# Mutating a nanobody against a response regulator

The target is a response regulator with a CheY-like receiver domain and a winged-helix DNA-binding domain; this sequence may cover just one domain. The site spans helices, a strand and adjoining loops.

Target: MATILIIDDSPTDVRVFTTLLERAGHQVVAVSSAEEGIERVRTDMPNLVIMDVIMPGMNGFQATRTLTRDPKTQNVPIVMITTKSMETDRVWGLRQGARAFITKPVNEKELLACINELLPSEK

Starting nanobody: QVQLVESGGGLVQPGGSLRLSCAASGFTGTIIASSWVRQAPGEGFEWVSSILSDGSIYDGDSAKGRFTTSRDDAKNTLYLQMSNLQPEDTGVYYCATLLRITPSIFRNSWGQGTQVTVSS

Predicted starting complex, target first:
């Protein structure tokens, strides 16, 4: 069991990912803005962050860079999930320090496997 | 099971040069891009440069004019030639690869890093 923070301003996406992750046995917290998400990471230190790219205000690339440039939060794995599918988007996500970049649509079993591989080993 | 091994770090004086190498082996996916990332003491990660599968190179602000990224495809080895090094360049230098695992999932794998120390 791990604590996963979802940073995504889409209520539909939040519900889909929350349902999937809770059924897999994880605790899920969701916030709807990058600014709130950064504060929650600093306060709660979740085991993994799911980061949407397209958000009003600060976008997911900027938020990822903020977290990975801060030594306090740099080791929290960040998985970016988005409809953006260009190779340059994926490389840009890597440059910000994301551990994975996932384009929608994605197979649920593949998504869960990717997340489990990135979670700290606490079995 | 990609393995990335960095080497070539060390102690240099300000203004000096180093060449870092990253040997990659054990691929289980397709390499899309390779990058250099560094971490100064007490700071988070800073992206330095990337080289894409087509050979395109993208440099960060810290690399412009001083660092040159290259790749030897026959040896699966990434290089970072660093010149005019300054104390601010001190840190651990990692190589990282972006792998396509599935059509939708891309993962960033990191090496263990090599220490670069610039001091007078």
């Amino acid at each position: 069991m791990a604590t996963i923070l979802i940073i995504d301003d889409s209520p539909t996406d939040v519900r889909v990912f929350t349902t999937l992750l809770e059924r897999a046995g994880h605790q899920v917290v969701a916030v709807s803005s990058a600014e709130e998400g950064i504060e929650r990471v600093r306060t709660d230190m979740p085991n993994l962050v799911i980061m949407d790219v397209i958000m009003p205000g600060m976008n997911g690339f900027q938020a990822t860079r903020t977290l990975t440039r801060d030594p306090k939060t740099q080791n929290v794995p960040i998985v970016m999930i988005t409809t953006k599918s260009m190779e340059t988007d994926r490389v840009w996500g890597l440059r910000q320090g994301a551990r994975a970049f996932i384009t929608k649509p994605v197979n649920e079993k593949e998504l869960l496997a990717c997340i489990n591989e990135l979670l700290p080993s606490e079995k | 099971q990609v393995q990335l091994v960095e080497s070539g770090g060390g102690l240099v004086q300000p203004g000096g040069s180093l060449r870092l190498s990253c040997a990659a082996s054990g691929f289980t996916g397709t390499i899309i891009a390779s990058s250099w990332v560094r971490q100064a003491p007490g700071e988070g990660f800073e992206w330095v440069s990337s080289i894409l599968s087509d050979g395109s190179i993208y440099d960060g602000d810290s690399a412009k004019g001083r660092f040159t990224t290259s790749r030897d495809d026959a040896k699966n080895t990434l290089y970072l030639q660093m010149s005019n090094l300054q104390p601010e360049d001190t840190g651990v230098y990692y190589c990282a690869t972006l792998l396509r695992i599935t059509p939708s999932i891309f993962r960033n794998s990191w090496g263990q890093g090599t220490q670069v120390t610039v001091s007078s």

All structures and outcomes here are computed predictions, untested by experiment. Numbering is sequential along each chain, and residues belong to the binder unless marked as the target's. Each candidate mutates the current lead, which only a better candidate replaces.

## Tyr58 to Lys, Thr102 to Ile, Phe106 to Pro, Arg107 to Gly

Tyr58 has no steady partner, while the others touch target Glu110, Phe101 and Glu117, respectively. Would these mutations strengthen the grip?

No, predicted binding is far weaker, with no reliable placement. Proline may break the backbone pairing with target Phe101.

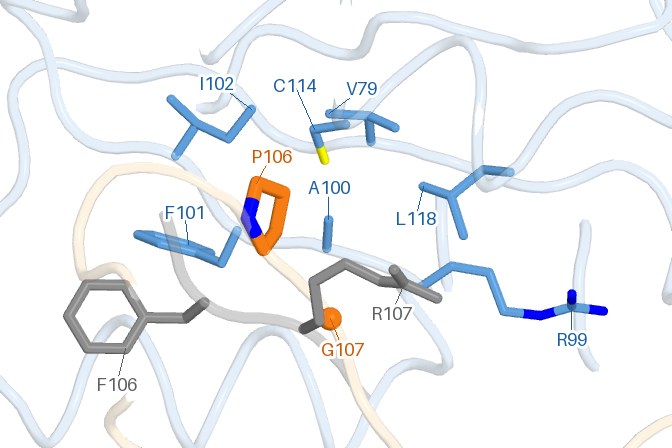
Phe106 to Pro and Arg107 to Gly overlaid on the starting pose (old side chains gray, new orange), near target Phe101 and Leu118 (blue). In every panel, a dashed line is a polar contact in that particular model; the text follows the consensus of the predictions, so the two can differ.

## Ile32 to Val, Leu52 to Phe, Arg107 to Gly

These residues meet target Glu87, Val91 and Glu117, respectively. Are the mutations likely to hurt?

Yes, predicted binding suffers badly, and the pose is uncertain. Glycine at 107 recurs and may loosen CDR3, though it is never tested alone.

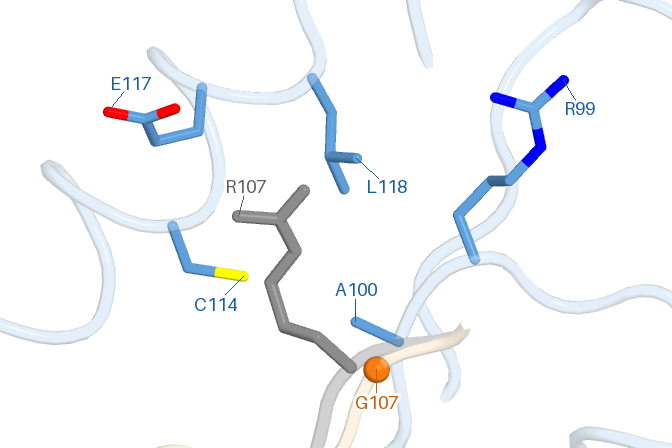
Arg107 to Gly near target Glu117 and Leu118.

## Pro103 to Glu, Phe106 to Trp, Asn108 to Val

Pro103 grazes target Thr103, Phe106 lies against target Arg90 and Phe101, and Asn108 against target Leu94 and Arg99. True or false: binding changes little.

False; predicted binding improves, making this the current lead. Trp106 also reaches target Thr103, while Val108 keeps its packing but loses a hydrogen bond to target Ala98. Broader nonpolar contact may explain the gain.

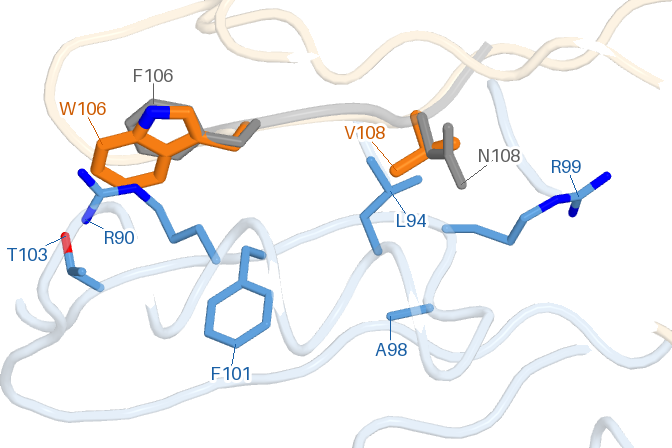
Phe106 to Trp and Asn108 to Val near target Arg90, Leu94 and Phe101.

## Ile32 to Val, Ser35 to Glu, Thr102 to Asn, Val108 to Met

Ile32 touches target Glu87, Thr102 meets target Glu110, and the others border target Leu94. Does binding improve or worsen?

It is predicted to worsen. Glu35 forms a salt bridge with target Arg95, but lost contacts at Phe45 and Leu52 may outweigh it.

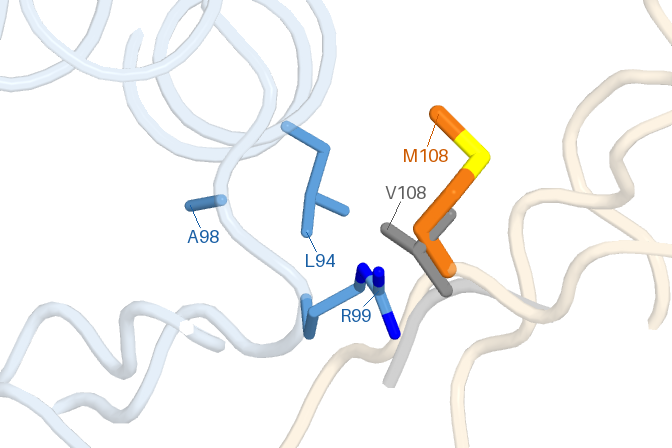
Val108 to Met near target Leu94 and Arg99.

## Tyr58 to Glu, Arg107 to Leu

Tyr58 lacks a steady contact, and Arg107 forms a salt bridge with target Glu117. Keep or toss?

Keep; predicted binding improves greatly, giving a new lead. Leu107 rests on target Ala100, and Glu58 brushes target Val91. Nonpolar packing may suit position 107, but neither mutation is isolated.

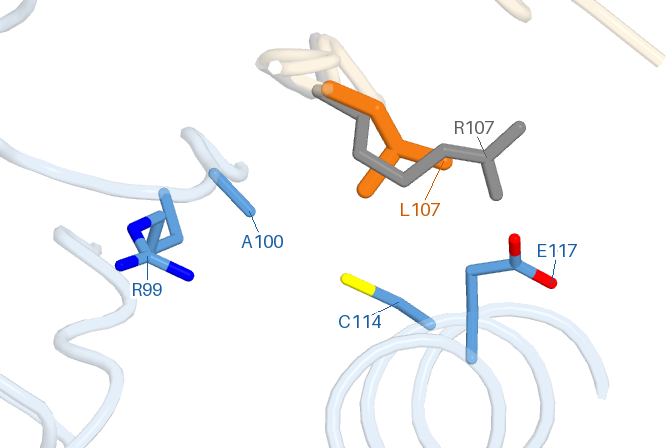
Arg107 to Leu near target Ala100 and Glu117.

## Trp106 to Phe, Val108 to Asn

Together these residues cover target Arg90, Leu94, Arg99, Phe101 and Thr103. Does reverting them weaken the binder?

Yes, it is predicted to be far weaker. Both backbone bonds survive, but Phe106 no longer reaches target Thr103 and Asn108 is polar, suggesting that this pair's side-chain packing matters.

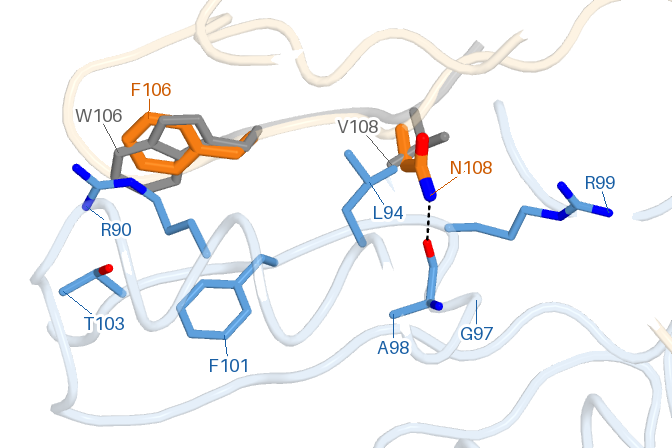
Trp106 to Phe and Val108 to Asn near target Leu94, Phe101 and Thr103.

## Ala33 to Leu, Thr102 to His, Trp106 to Glu, Val108 to Trp

Ala33 grazes target Val91, while the others touch target Glu110, Phe101 and Leu94, respectively. Would these mutations tighten the grip?

No, the modelled grip is much weaker. Glu106 pairs with target Arg90, but the binder shifts and loses framework hydrogen bonds. A salt bridge may be poor compensation for an aromatic ring.

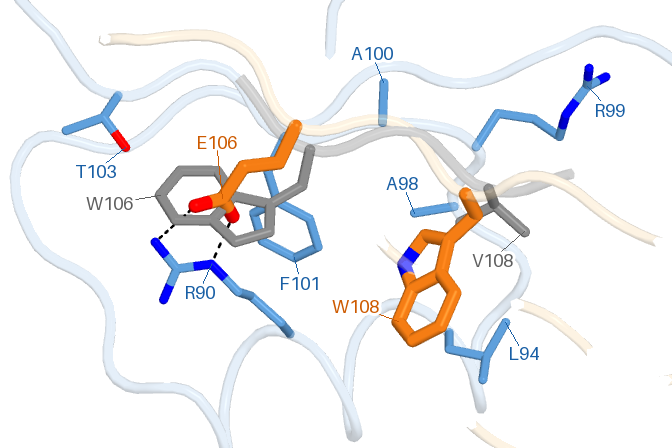
Val108 to Trp and Trp106 to Glu near target Arg90 and Leu94.

## Ile31 to Val, Ser56 to Thr, Ser104 to Gly, Ile105 to Leu

The first two lack steady contacts. Ser104 pairs with the backbone of target Thr103, and Ile105 touches target Ile102, Glu110 and Cys114. Is this set likely to hurt?

No, it is predicted to help and becomes the current lead. Thr102 and the Gly104 backbone gain hydrogen bonds to target Glu110, perhaps because glycine lets the loop adjust.

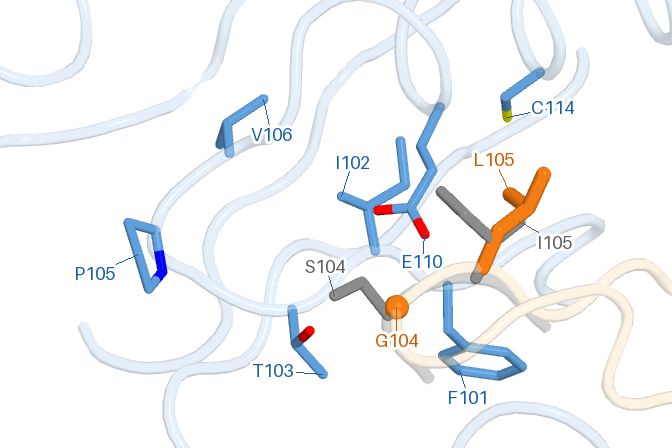
Ile105 to Leu and Ser104 to Gly near target Thr103, Glu110 and Cys114.

## Glu58 to Leu, Thr102 to Lys, Gly104 to Asp, Leu107 to Asp

Glu58 now forms a salt bridge with target Arg95, Thr102 and Gly104 bond to target Glu110, and Leu107 touches target Glu117. True or false: little changes.

False; predicted binding deteriorates sharply, leaving no dependable pose. The target's glutamates may repel the new aspartates.

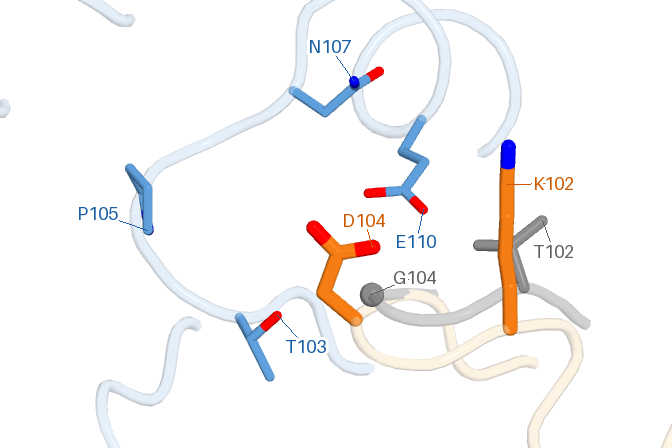
Gly104 to Asp and Thr102 to Lys, overlaid on the lead's pose, near target Thr103 and Glu110.

## Glu58 to Met, Leu98 to Lys, Trp106 to Tyr, Leu107 to Gln

Glu58 and Leu107 meet target Arg95 and Glu117, while Leu98 and Trp106 share target Arg90 and Phe101. Does binding improve or worsen?

It is predicted to worsen greatly, with no convincing placement. Lys98 may bring an unwelcome positive charge beside target Arg90.

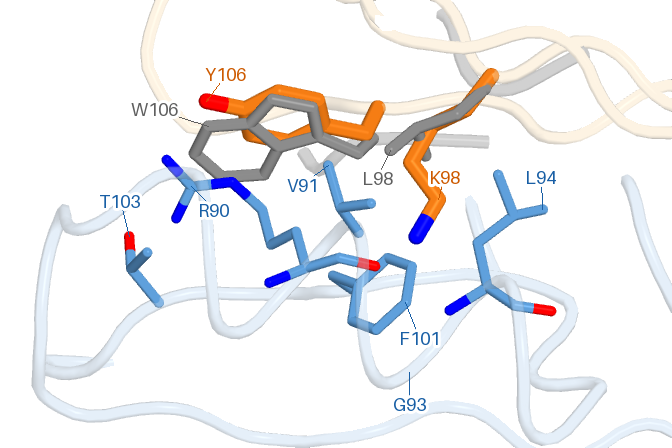
Trp106 to Tyr and Leu98 to Lys, overlaid on the lead's pose, near target Arg90 and Phe101.

## Thr30 to Ile, Asp54 to Gly

Neither residue steadily touches the target. Keep or toss?

Either; predicted binding is about the same, probably because the replacements make no lasting contact either. The current lead stays.

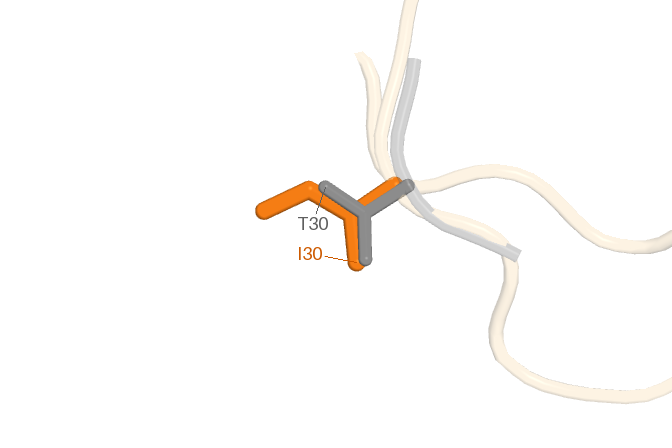
Thr30 to Ile, with no target residue close enough to draw.

## Ser50 to Glu, Leu52 to Pro, Leu105 to Gly

Ser50 skims target Arg95, Leu52 touches target Val91, and Leu105 covers target Glu110 and Cys114. Is this candidate a weaker binder?

Yes, far weaker in the prediction, and its pose is unresolved. Removing both leucines probably costs nonpolar packing.

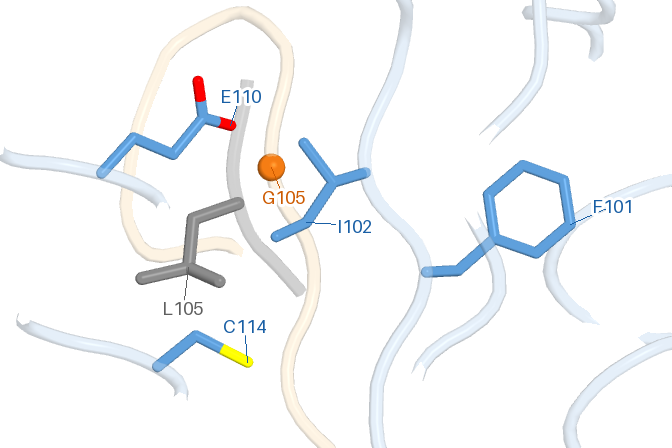
Leu105 to Gly near target Glu110 and Cys114.

## Ser35 to Gln, Gly104 to Lys

Ser35 grazes target Leu94, and Gly104 bonds to target Thr103 and Glu110. Would these mutations strengthen the grip?

No, predicted binding stays roughly level, and the lead stands. Gln35 and Lys104 bond to the backbones of target Leu94 and Pro105, perhaps offsetting packing lost at Leu105 and Trp106.

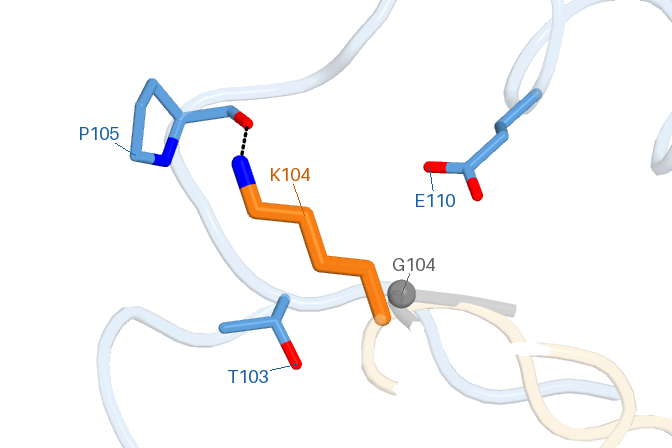
Gly104 to Lys near target Thr103 and Pro105.

## Ser35 to Thr, Ser50 to Tyr, Glu58 to Trp, Leu105 to Tyr

The serines brush target Leu94 and Arg95, Glu58 pairs with that arginine, and Leu105 touches target Glu110 and Cys114. Are these mutations likely to hurt?

Yes, predicted binding falls. All four replacements make contact, but losing the salt bridge and Gly104's bond to target Glu110 may cost more.

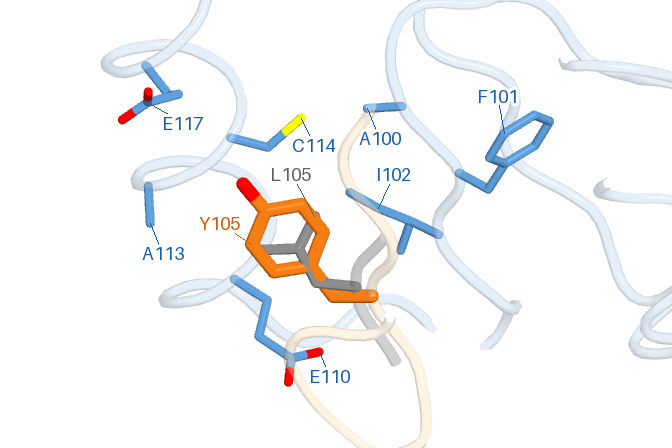
Leu105 to Tyr near target Glu110 and Cys114.

## Ala33 to Glu, Ser35 to Asp

Both residues lightly touch target Leu94. True or false: binding hardly changes.

False; predicted binding drops steeply, although Glu33 forms a salt bridge with target Arg95. Burying neighbouring acids against a leucine is probably costly.

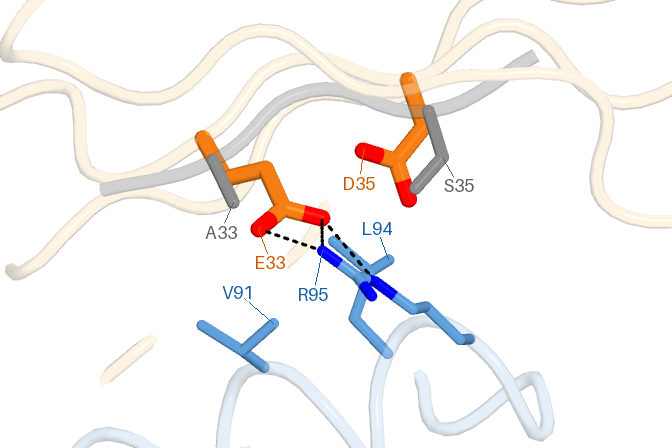
Ala33 to Glu and Ser35 to Asp near target Val91, Leu94 and Arg95.

## Gly104 to Ser, Leu105 to Phe, Leu107 to Glu

These residues meet target Thr103, Cys114 and Glu117, respectively. Does binding improve or worsen?

It is predicted to worsen greatly. Ser104 and Phe105 stay in contact, but Glu107 sits near target Glu117, suggesting repulsion.

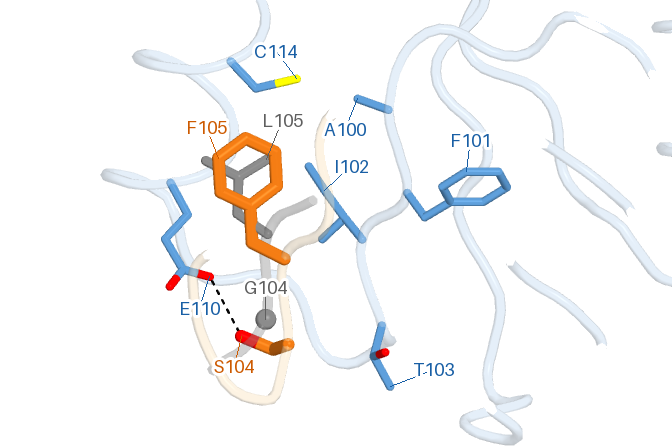
Leu105 to Phe and Gly104 to Ser near target Ile102, Glu110 and Cys114.

## What this target wants

The best design carries Val31, Thr56, Glu58, Glu103, Gly104, Leu105, Trp106, Leu107 and Val108. It has a confidently modelled interface and is predicted to bind far better than the start.

Final nanobody: QVQLVESGGGLVQPGGSLRLSCAASGFTGTVIASSWVRQAPGEGFEWVSSILSDGTIEDGDSAKGRFTTSRDDAKNTLYLQMSNLQPEDTGVYYCATLLRITEGLWLVSWGQGTQVTVSS

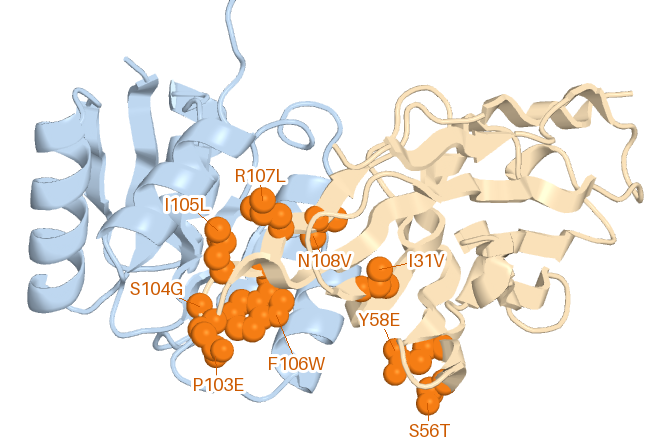
The final complex, with the target pale blue, the binder pale orange and mutated side chains as orange spheres.

The predictions favor a CDR3 whose backbone at 104, 106 and 108 pairs with target Thr103, Phe101 and Arg99. Along it they favor nonpolar side chains: Trp106 together with Val108, and leucines at 98, 105 and 107. Thr102 and Gly104 hydrogen-bond to target Glu110, though one candidate tolerates lysine at 104.

Outside CDR3, Ile32 and Leu52 lie against a target helix, and acidic Glu58 complements target Arg95. Framework residues Gln39, Gly44, Phe45 and Trp47 add hydrogen bonds and packing.

The predictions disfavor acids at 33 and 35, glycine or acids at 107, charge at 98, and stripping bulk from 105 or 106. Because the mutations come in groups, each of these single-position lessons remains an inference.